Mutational analysis of an antibody Fv against a Bacteroidota nucleotidyl transferase domain protein

The starting design is an antibody Fv that sits mainly against a helical face of a polymerase nucleotidyl transferase domain-containing protein from unclassified Bacteroidota. All structures and binding effects described here are computed predictions, not laboratory measurements.

Target sequence: MDEILLNTNKIVLGQVKSALEKTFKHEIKDVILFGSRAKGNANKYSDYDILLILNKDQYDWKYKHKIMGVIYDIELEKNVYIDIHILSEHELKNTLRGTQQIFTSAVKHGVYA

Starting design: VH: QVQLVQSGAEVKKPGSSVKVSCKASGGTLNRFGISWVRQAPGQGLEWMGWIIRKYGKTNYAQKFQGRVIITADESSNTAYMELNSLKSEDTAVYYCAKLPYLLFDPENGKFGITADIWGQGTMVTVSS VL: DIVLTQTPLSLPVSLGDQASISCRSSQSIVDSNGDTWLHWYLQKPGQSPKLLIYKVSKRYSGVPDRFSGSGSGTDFTLKISRVEAEDLGVYFCSQLDNDSRITFGAGTKLELK

The predicted pose of the binder on its target:
């Protein structure tokens, strides 16, 4: 059961990355699973906590809305719940938002797609 | 898996009100909205309104504006639909349905929503 | 209000037949982000509606690939490539307008000859 859940987590994470790269190409830097599913203490109904790191320096609400559209489709197609957090590489390295523990922990300890 | 369980059947007199409950399990109402849809016997589906509690938003079909009140209680994870001034033509099965509301357009105030999981329905009969 | 007109209202079939159901909207339902919020539901006798297809052509989780949706502008189609007994019931199209309000078509009853 734990091995099956771990494999399922990796499949969903890969699907998220693949779907995003289909639309956004090289603008997708990293797709990182964190939270309970990454730590191995989740069940099959737990959220997928995902940090998306972008190669872009700046992005607006329309760009973000397109990302959310891809996630919406995955949620409905796979019947999963994805809690996605979006950060540019610039935000990660050069802003106060990038210093938040949730993001620094995800970068250091999360499961990379 | 999210499930929606509705309150039991009701028989009402014209002029009274009904309040139907919709209890969610397997997810919380701060993560999705609840839509209410009714179906008169032998008829099609008629949207009444929805609530998206996270954003403090409700939306009502024009036909029901002023007669319907849709609320949600986060502590009990339950949504409610109250329909006032009942008439015989309000005899119907009342459904609640889950709305994933991940997509929000702040410039146009639009939620991208799809009713995906439905409750079992509540029969409300209005007769004298 | 946007009106959805379904045709036919009744569609008699034999098991194994291909079925095609039409939904026409009174005006374009494409939103300002380019999304078309046109959905298809199946309601079997005595049951709640179940989502089949969302946003014109996307299959909901667990929906078999014999169901397909297509269309653009104001004209939309649901196809079933090989009707099975479990597919019998009433099919509704639904739309979401630019004010996030919902309307339904009148329904198409798929029934045995």
């Amino acid at each position: 059961m734990d091995e099956i859940l771990l494999n399922t987590n990796k499949i969903v994470l890969g699907q998220v990355k693949s779907a995003l790269e289909k639309t956004f190409k090289h603008e997708i830097k990293d797709v990182i699973l964190f939270g309970s599913r990454a730590k191995g203490n989740a069940n099959k109904y737990s959220d997928y906590d995902i940090l998306l790191i972008l190669n872009k320096d700046q992005y607006d609400w329309k760009y973000k809305h397109k990302i959310m559209g891809v996630i919406y489709d995955i949620e409905l197609e796979k019947n999963v719940y994805i809690d996605i957090h979006i950060l540019s590489e610039h935000e990660l390295k050069n802003t106060l938002r990038g210093t938040q523990q949730i993001f620094t922990s995800a970068v250091k300890h999360g499961v990379y797609a | 898996q999210v499930q929606l369980v509705q309150s039991g059947a009701e028989v009402k007199k014209p002029g009274s009100s009904v309040k139907v409950s919709c209890k969610a399990s397997g997810g919380t109402l701060n993560r999705f909205g609840i839509s209410w849809v009714r179906q008169a016997p032998g008829q099609g589906l008629e949207w009444m309104g929805w609530i998206i509690r996270k954003y403090g938003k409700t939306n009502y079909a024009q036909k029901f504006q002023g007669r319907v009140i849709i609320t949600a209680d986060e502590s009990s994870n339950t949504a409610y639909m109250e329909l006032n001034s009942l008439k015989s033509e309000d005899t119907a099965v009342y459904y609640c349905a889950k709305l994933p509301y991940l997509l929000f357009d702040p410039e146009n105030g639009k939620f991208g929503i799809t009713a995906d999981i439905w409750g079992q329905g509540t029969m409300v009969t209005v007769s004298s | 209000d946007i009106v959805l007109t379904q045709t036919p209202l009744s569609l008699p079939v034999s098991l194994g037949d291909q079925a095609s159901i039409s939904c026409r909207s009174s005006q374009s339902i494409v939103d300002s982000n380019g999304d078309t919020w046109l959905h298809w539901y199946l309601q079997k006798p005595g049951q709640s509606p179940k989502l089949l297809i969302y946003k014109v052509s996307k299959r909901y989780s667990g929906v078999p690939d014999r169901f397909s949706g297509s269309g653009s502008g104001t004209d939309f189609t649901l196809k079933i490539s090989r009707v099975e007994a479990e597919d019998l019931g009433v099919y509704f199209c639904s739309q979401l307008d630019n004010d996030s309000r919902i309307t339904f078509g009148a329904g198409t009853k798929l029934e045995l000859k």

Binder residues are marked HC (heavy chain) or LC (light chain) and numbered sequentially along each chain; unmarked residues belong to the target. In CDR-H3, HC Leu102 and HC Leu103 cover Met68 and Tyr72, HC Thr114 hydrogen-bonds to Tyr72, and the loop tip rests on Trp61. LC Lys55 and LC Lys58 form salt bridges with Asp73, as HC Arg31 does with Asp47. Each round mutates the working design, the best so far.

1. HC I113R is predicted to bind far more weakly. HC Ile113 only grazes Tyr72, and the mutant cannot be placed reliably, so contacts offer no explanation. A charged side chain here may disturb the loop's own packing.

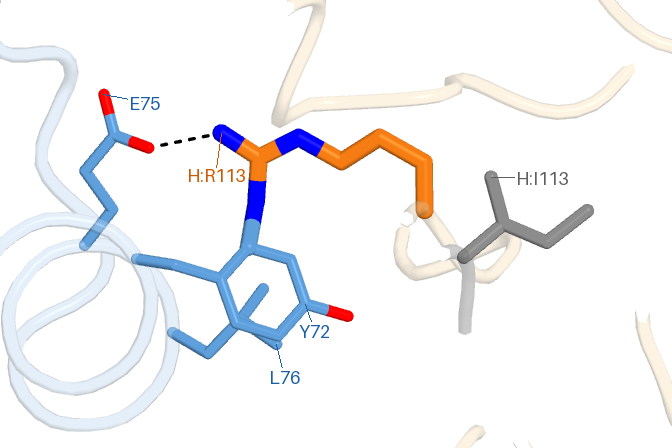
HC I113R is shown near Tyr72, Glu75 and Leu76, with the old side chain gray, the new one orange and target residues blue. The close-ups each come from a single predicted structure, whose polar contacts are dashed; a bond that most other predictions lack is treated as absent in the text.

2. HC L103N, HC K110P and LC W37F leave predicted binding about unchanged and are not kept. HC Asn103 gives up Gly69 and Tyr72 but hydrogen-bonds to His65, perhaps an even trade. LC Phe37 preserves the aromatic contact with Tyr72, while HC position 110 engages the target with neither side chain.

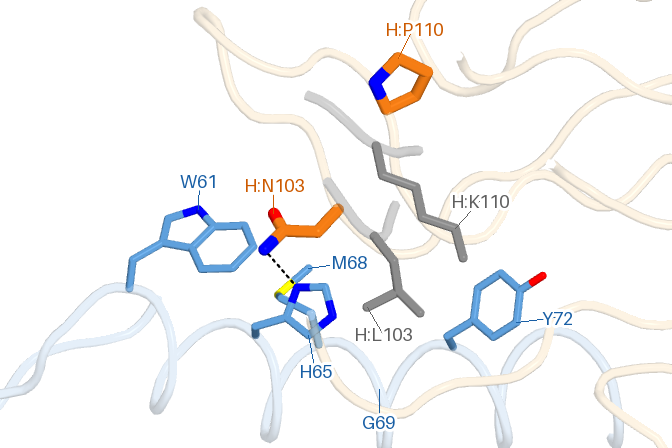
HC L103N and HC K110P are shown with Trp61, His65, Met68 and Tyr72.

3. With HC L102E, HC F104Y and HC G112I, the Fv is predicted to bind far more weakly. HC Tyr104 and HC Ile112 add packing against His65 and Met68, but HC Glu102 loses Ile71 and brings a carboxylate near Glu75. Repulsion plausibly outweighs the added packing, although no mutation is tested alone.

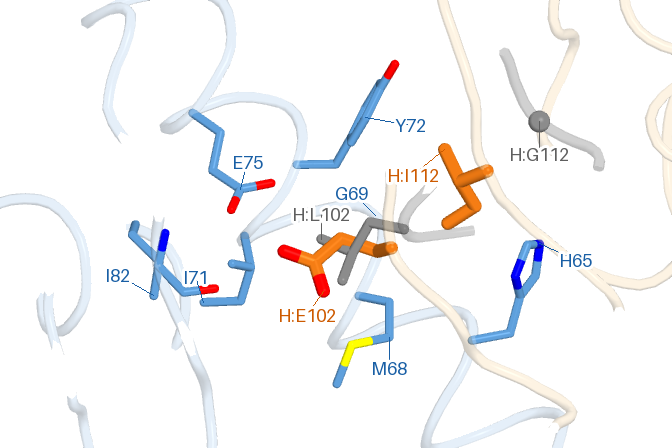
HC L102E and HC G112I appear beside Met68, Ile71, Tyr72 and Glu75.

4. The combination of HC L103A, HC D105G and HC G112I is predicted to bind more weakly. HC Ala103 no longer reaches the helix from His65 to Tyr72, and HC Gly105 and HC Glu107 withdraw from Trp61. New packing of HC Ile112 against Tyr72 apparently cannot compensate.

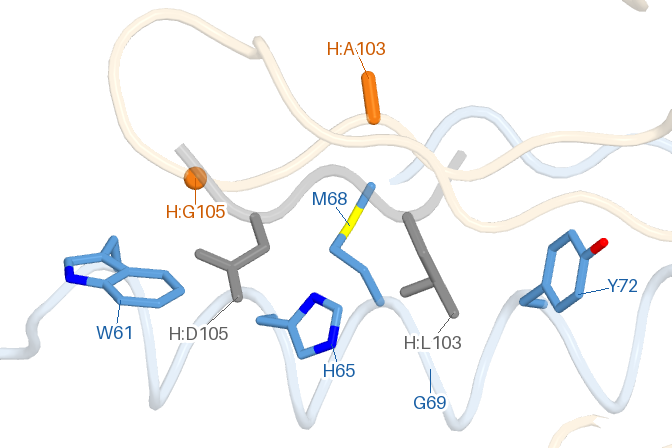
HC L103A and HC D105G are drawn with Trp61, His65, Met68 and Tyr72.

5. Weaker binding is predicted for HC E107R, LC K55R and LC Y60F. LC Arg55 retains the Asp73 salt bridge and LC Phe60 still meets Leu76. However, HC Arg107 lacks the hydrogen bond to Trp61, and LC Ser61 loses its backbone bond with Leu76; both losses may contribute.

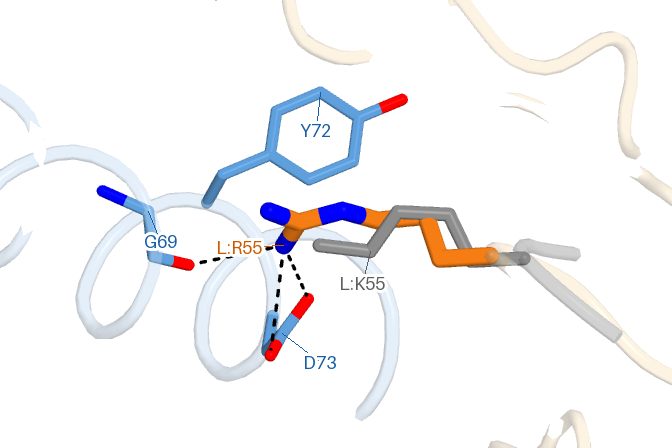
LC K55R is shown with Gly69, Tyr72 and Asp73.

6. HC D105S is predicted to bind more tightly and enters the working design. Serine lies against Trp61 as aspartate did, so the benefit may come from the loop settling differently. HC Pro100 gains a backbone hydrogen bond to Tyr72 and contact with Leu76, and HC Leu102 reaches His65, while HC Leu103 releases Met68, Gly69 and Tyr72.

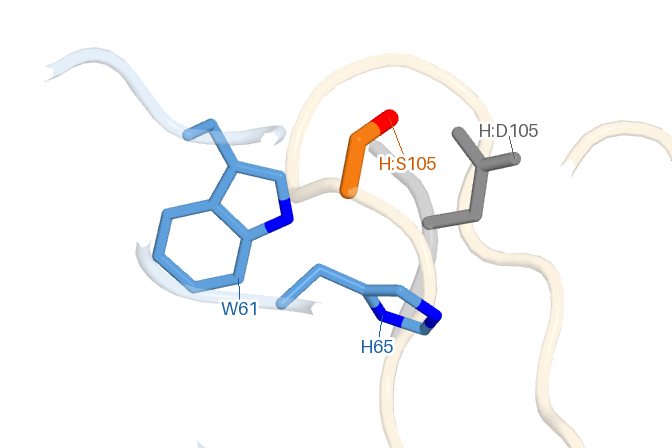
HC D105S appears beside Trp61 and His65.

7. Together, HC Y101V, HC F104L and HC D116N give tighter predicted binding and are carried forward. HC Asp116 has no stable contact in the working design, whereas HC Asn116 lies against Leu76 and hydrogen-bonds to its backbone. An amide can donate hydrogen bonds that a carboxylate cannot, which may suit this helix end, though its contribution is not isolated. HC Val101 remains marginal, and HC Leu104 loosens contact with Trp61 and His65. Elsewhere, HC Lys54 bonds to Tyr81 and HC Lys98 to Asn79.

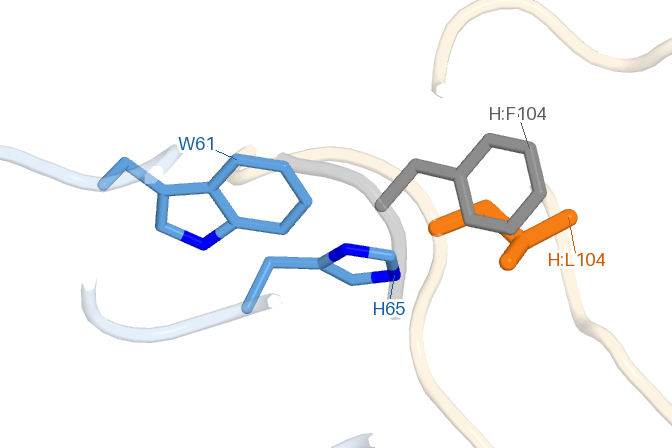
HC F104L is drawn with Trp61 and His65.

8. HC G27I, HC N116M and LC Y60R are predicted to make little difference and are set aside. HC Met116 replaces the bond to Leu76 with packing across Leu76 and Asn79, LC Arg60 loses Leu76 and Glu77, and HC Ile27 stays peripheral. New hydrogen bonds, including LC Tyr54 to Asp73, may offset the losses.

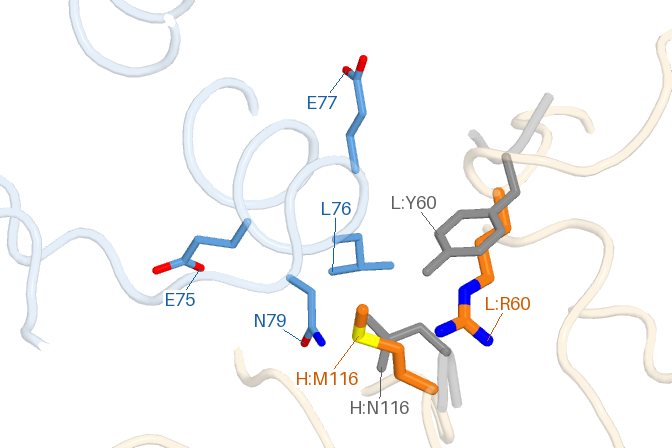
HC N116M and LC Y60R are shown with Leu76, Glu77 and Asn79.

9. The variant carrying HC P100S, HC L102S and HC I113L is predicted to bind more weakly. Both serines keep Tyr72, but HC Ser100 loses Leu76 and HC Ser102 loses His65, Met68 and Gly69. HC Leu113 stays marginal, so reduced nonpolar coverage of the helix is the likelier cause.

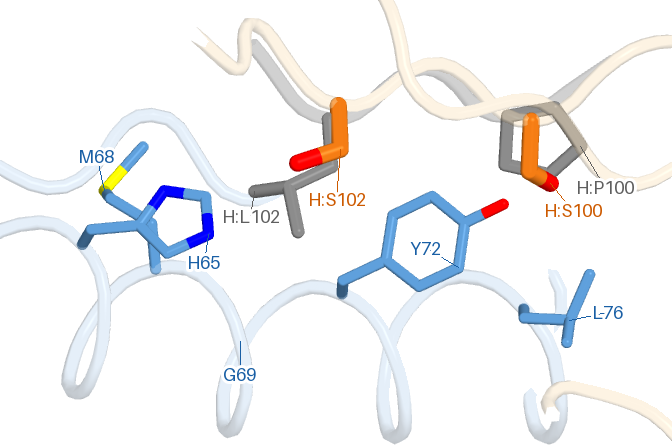
HC L102S and HC P100S appear with His65, Met68, Tyr72 and Leu76.

10. HC K110P alone is predicted to bind about as well as the working design and is not retained. Neither side chain engages the target consistently, as in round 2, although HC Leu103 gains a backbone bond to His65.

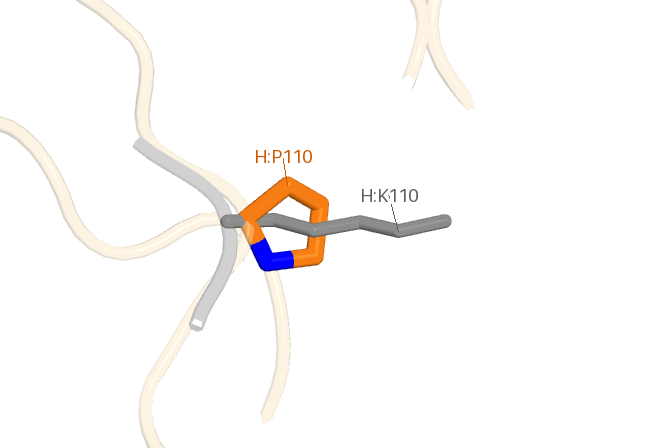
HC K110P is shown with no target residue close enough to draw.

11. With HC G26A, HC P100T and HC I113L, the Fv is predicted to bind more tightly and becomes the working design. The added methyl of HC Ala26 meets Tyr45. HC Thr100 keeps proline's contacts with Tyr72 and Leu76 and extends to Glu75; its branched side chain may supply packing that serine could not. HC Leu113 still only skims Tyr72. The gain cannot be assigned to one mutation, and it comes despite loss of the LC Lys55 salt bridge.

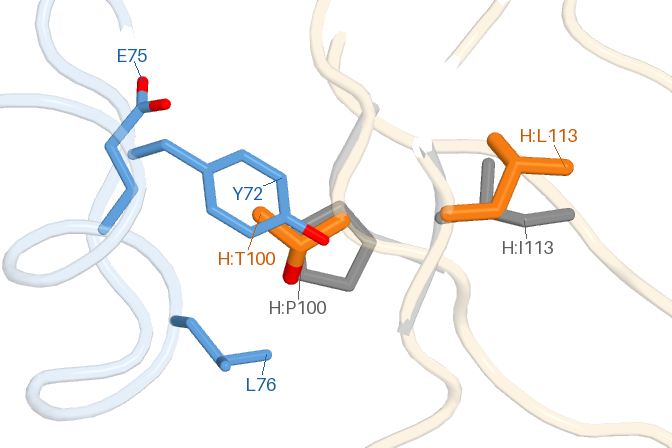
HC P100T and HC I113L are drawn with Tyr72, Glu75 and Leu76.

12. HC L102W, HC G112L and LC Y54I weaken predicted binding. HC Trp102 covers the same residues as leucine, and HC Leu112 adds no firm contact. LC Ile54 keeps Leu76 but loses Asp73 and Glu77, including the hydrogen bond to the latter, suggesting that tyrosine's ring and hydroxyl are useful here.

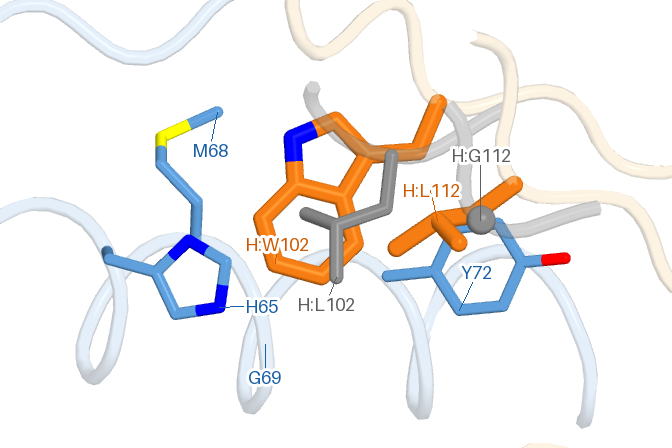
HC L102W and HC G112L are shown with His65, Met68, Gly69 and Tyr72.

13. Far weaker binding is predicted for HC L102G, HC S105F and HC T114G. No dependable pose emerges. The glycines remove side chains that covered the helix and bonded to Tyr72, and may also loosen the loop; the effect of HC Phe105 cannot be separated.

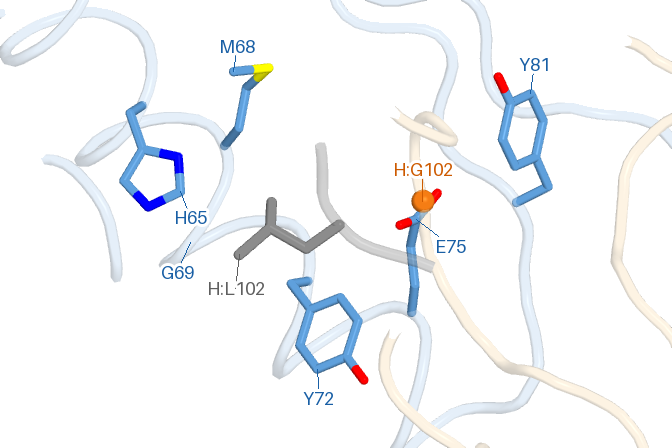
HC L102G is overlaid on the working design's pose beside His65, Met68, Gly69 and Tyr72.

14. The mutant with HC L103F, HC L104F and HC T114R is predicted to bind far more weakly. Its placement is uncertain. A long, charged arginine may not fit where HC Thr114 meets Tyr72 and Leu76, though the bulkier phenylalanines near Trp61 and His65 could also interfere.

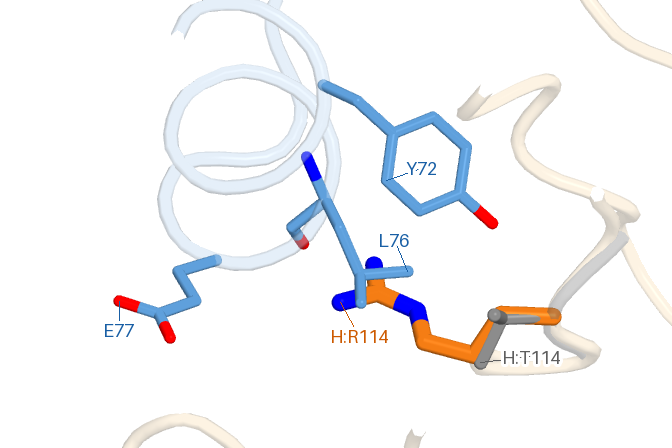
HC T114R is superimposed on the working design's pose with Tyr72, Leu76 and Glu77.

15. HC R31H leaves predicted binding essentially level and is not adopted. Histidine exchanges the Asp47 salt bridge for a hydrogen bond and stays against Tyr81, suggesting that a full positive charge is dispensable.

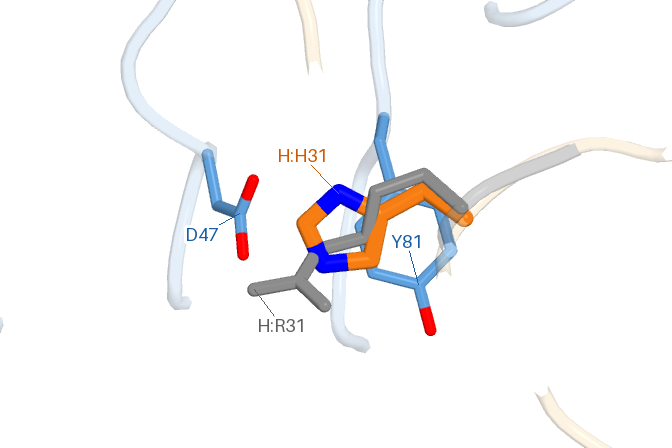
HC R31H appears with Asp47 and Tyr81.

16. After HC K98Y, HC T114Y and LC D35N, the Fv is predicted to bind far more weakly. Without a reliable pose, the cause is unclear. Bulky rings may disrupt the hydrogen bonds from HC Lys98 to Asn79 and HC Thr114 to Tyr72, whereas LC Asp35 only brushes His65.

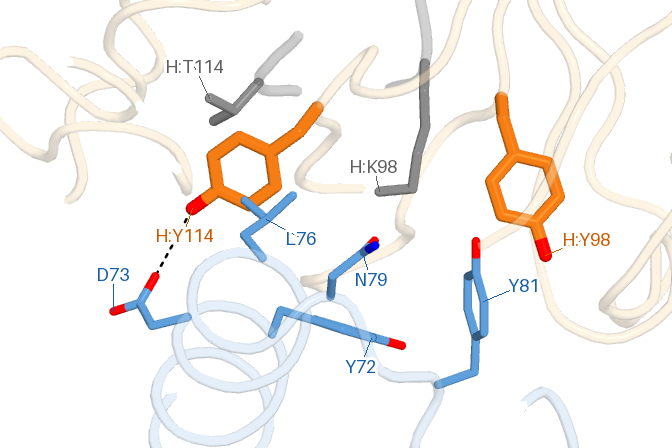
HC T114Y and HC K98Y are overlaid on the working design's pose with Tyr72, Leu76 and Asn79.

17. HC R31D, HC T100D and HC V101A greatly weaken predicted binding. HC Asp31 loses Tyr81 and faces Asp47 with a like charge in place of a salt bridge. HC Asp100 keeps Tyr72 and Leu76 but loses Glu75, and HC Ala101 remains marginal. Repulsion from this acidic surface is a plausible explanation.

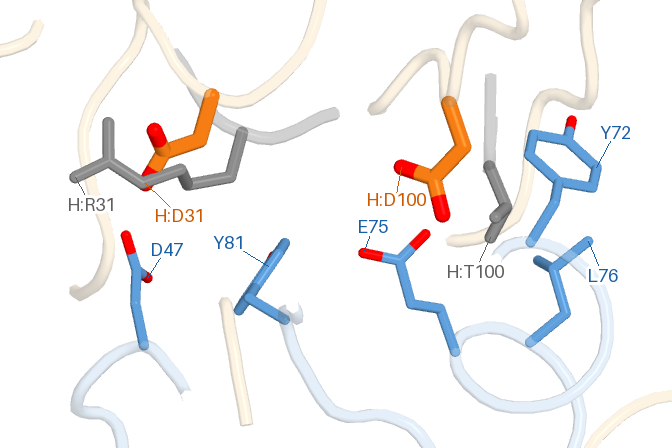
HC T100D and HC R31D are drawn with Asp47, Tyr72, Glu75 and Tyr81.

The best design is that of round 11, which is predicted to bind far more tightly than the start, with a confidently modelled interface. It carries the HC mutations G26A, P100T, Y101V, F104L, D105S, I113L and D116N, with the LC unchanged.

Final design: VH: QVQLVQSGAEVKKPGSSVKVSCKASAGTLNRFGISWVRQAPGQGLEWMGWIIRKYGKTNYAQKFQGRVIITADESSNTAYMELNSLKSEDTAVYYCAKLTVLLLSPENGKFGLTANIWGQGTMVTVSS VL: DIVLTQTPLSLPVSLGDQASISCRSSQSIVDSNGDTWLHWYLQKPGQSPKLLIYKVSKRYSGVPDRFSGSGSGTDFTLKISRVEAEDLGVYFCSQLDNDSRITFGAGTKLELK

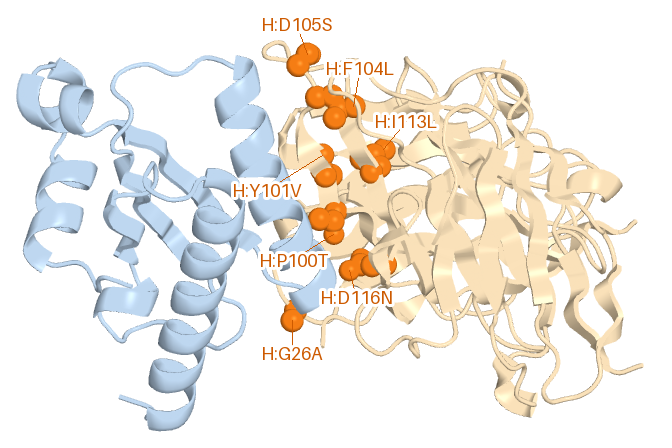
The final complex is shown with the target pale blue, the binder pale orange and the mutated side chains as orange spheres.

The predictions favor a binder that covers the helix around Tyr72 and Leu76 with nonpolar surface and compact hydrogen-bonding groups. The core comprises leucine at HC 102, threonines at HC 100 and HC 114, a neutral residue such as asparagine at HC 116, and aromatics at LC 37 and LC 54. At the edges, they favor arginine or histidine at HC 31 opposite Asp47, and serine over aspartate at HC 105, the only gain traced to a single mutation. They disfavor arginine at HC 113. On the less direct evidence of combined mutations, they also disfavor acids facing Asp47 or Glu75, small residues at HC 102, and glycine or bulky side chains at HC 114.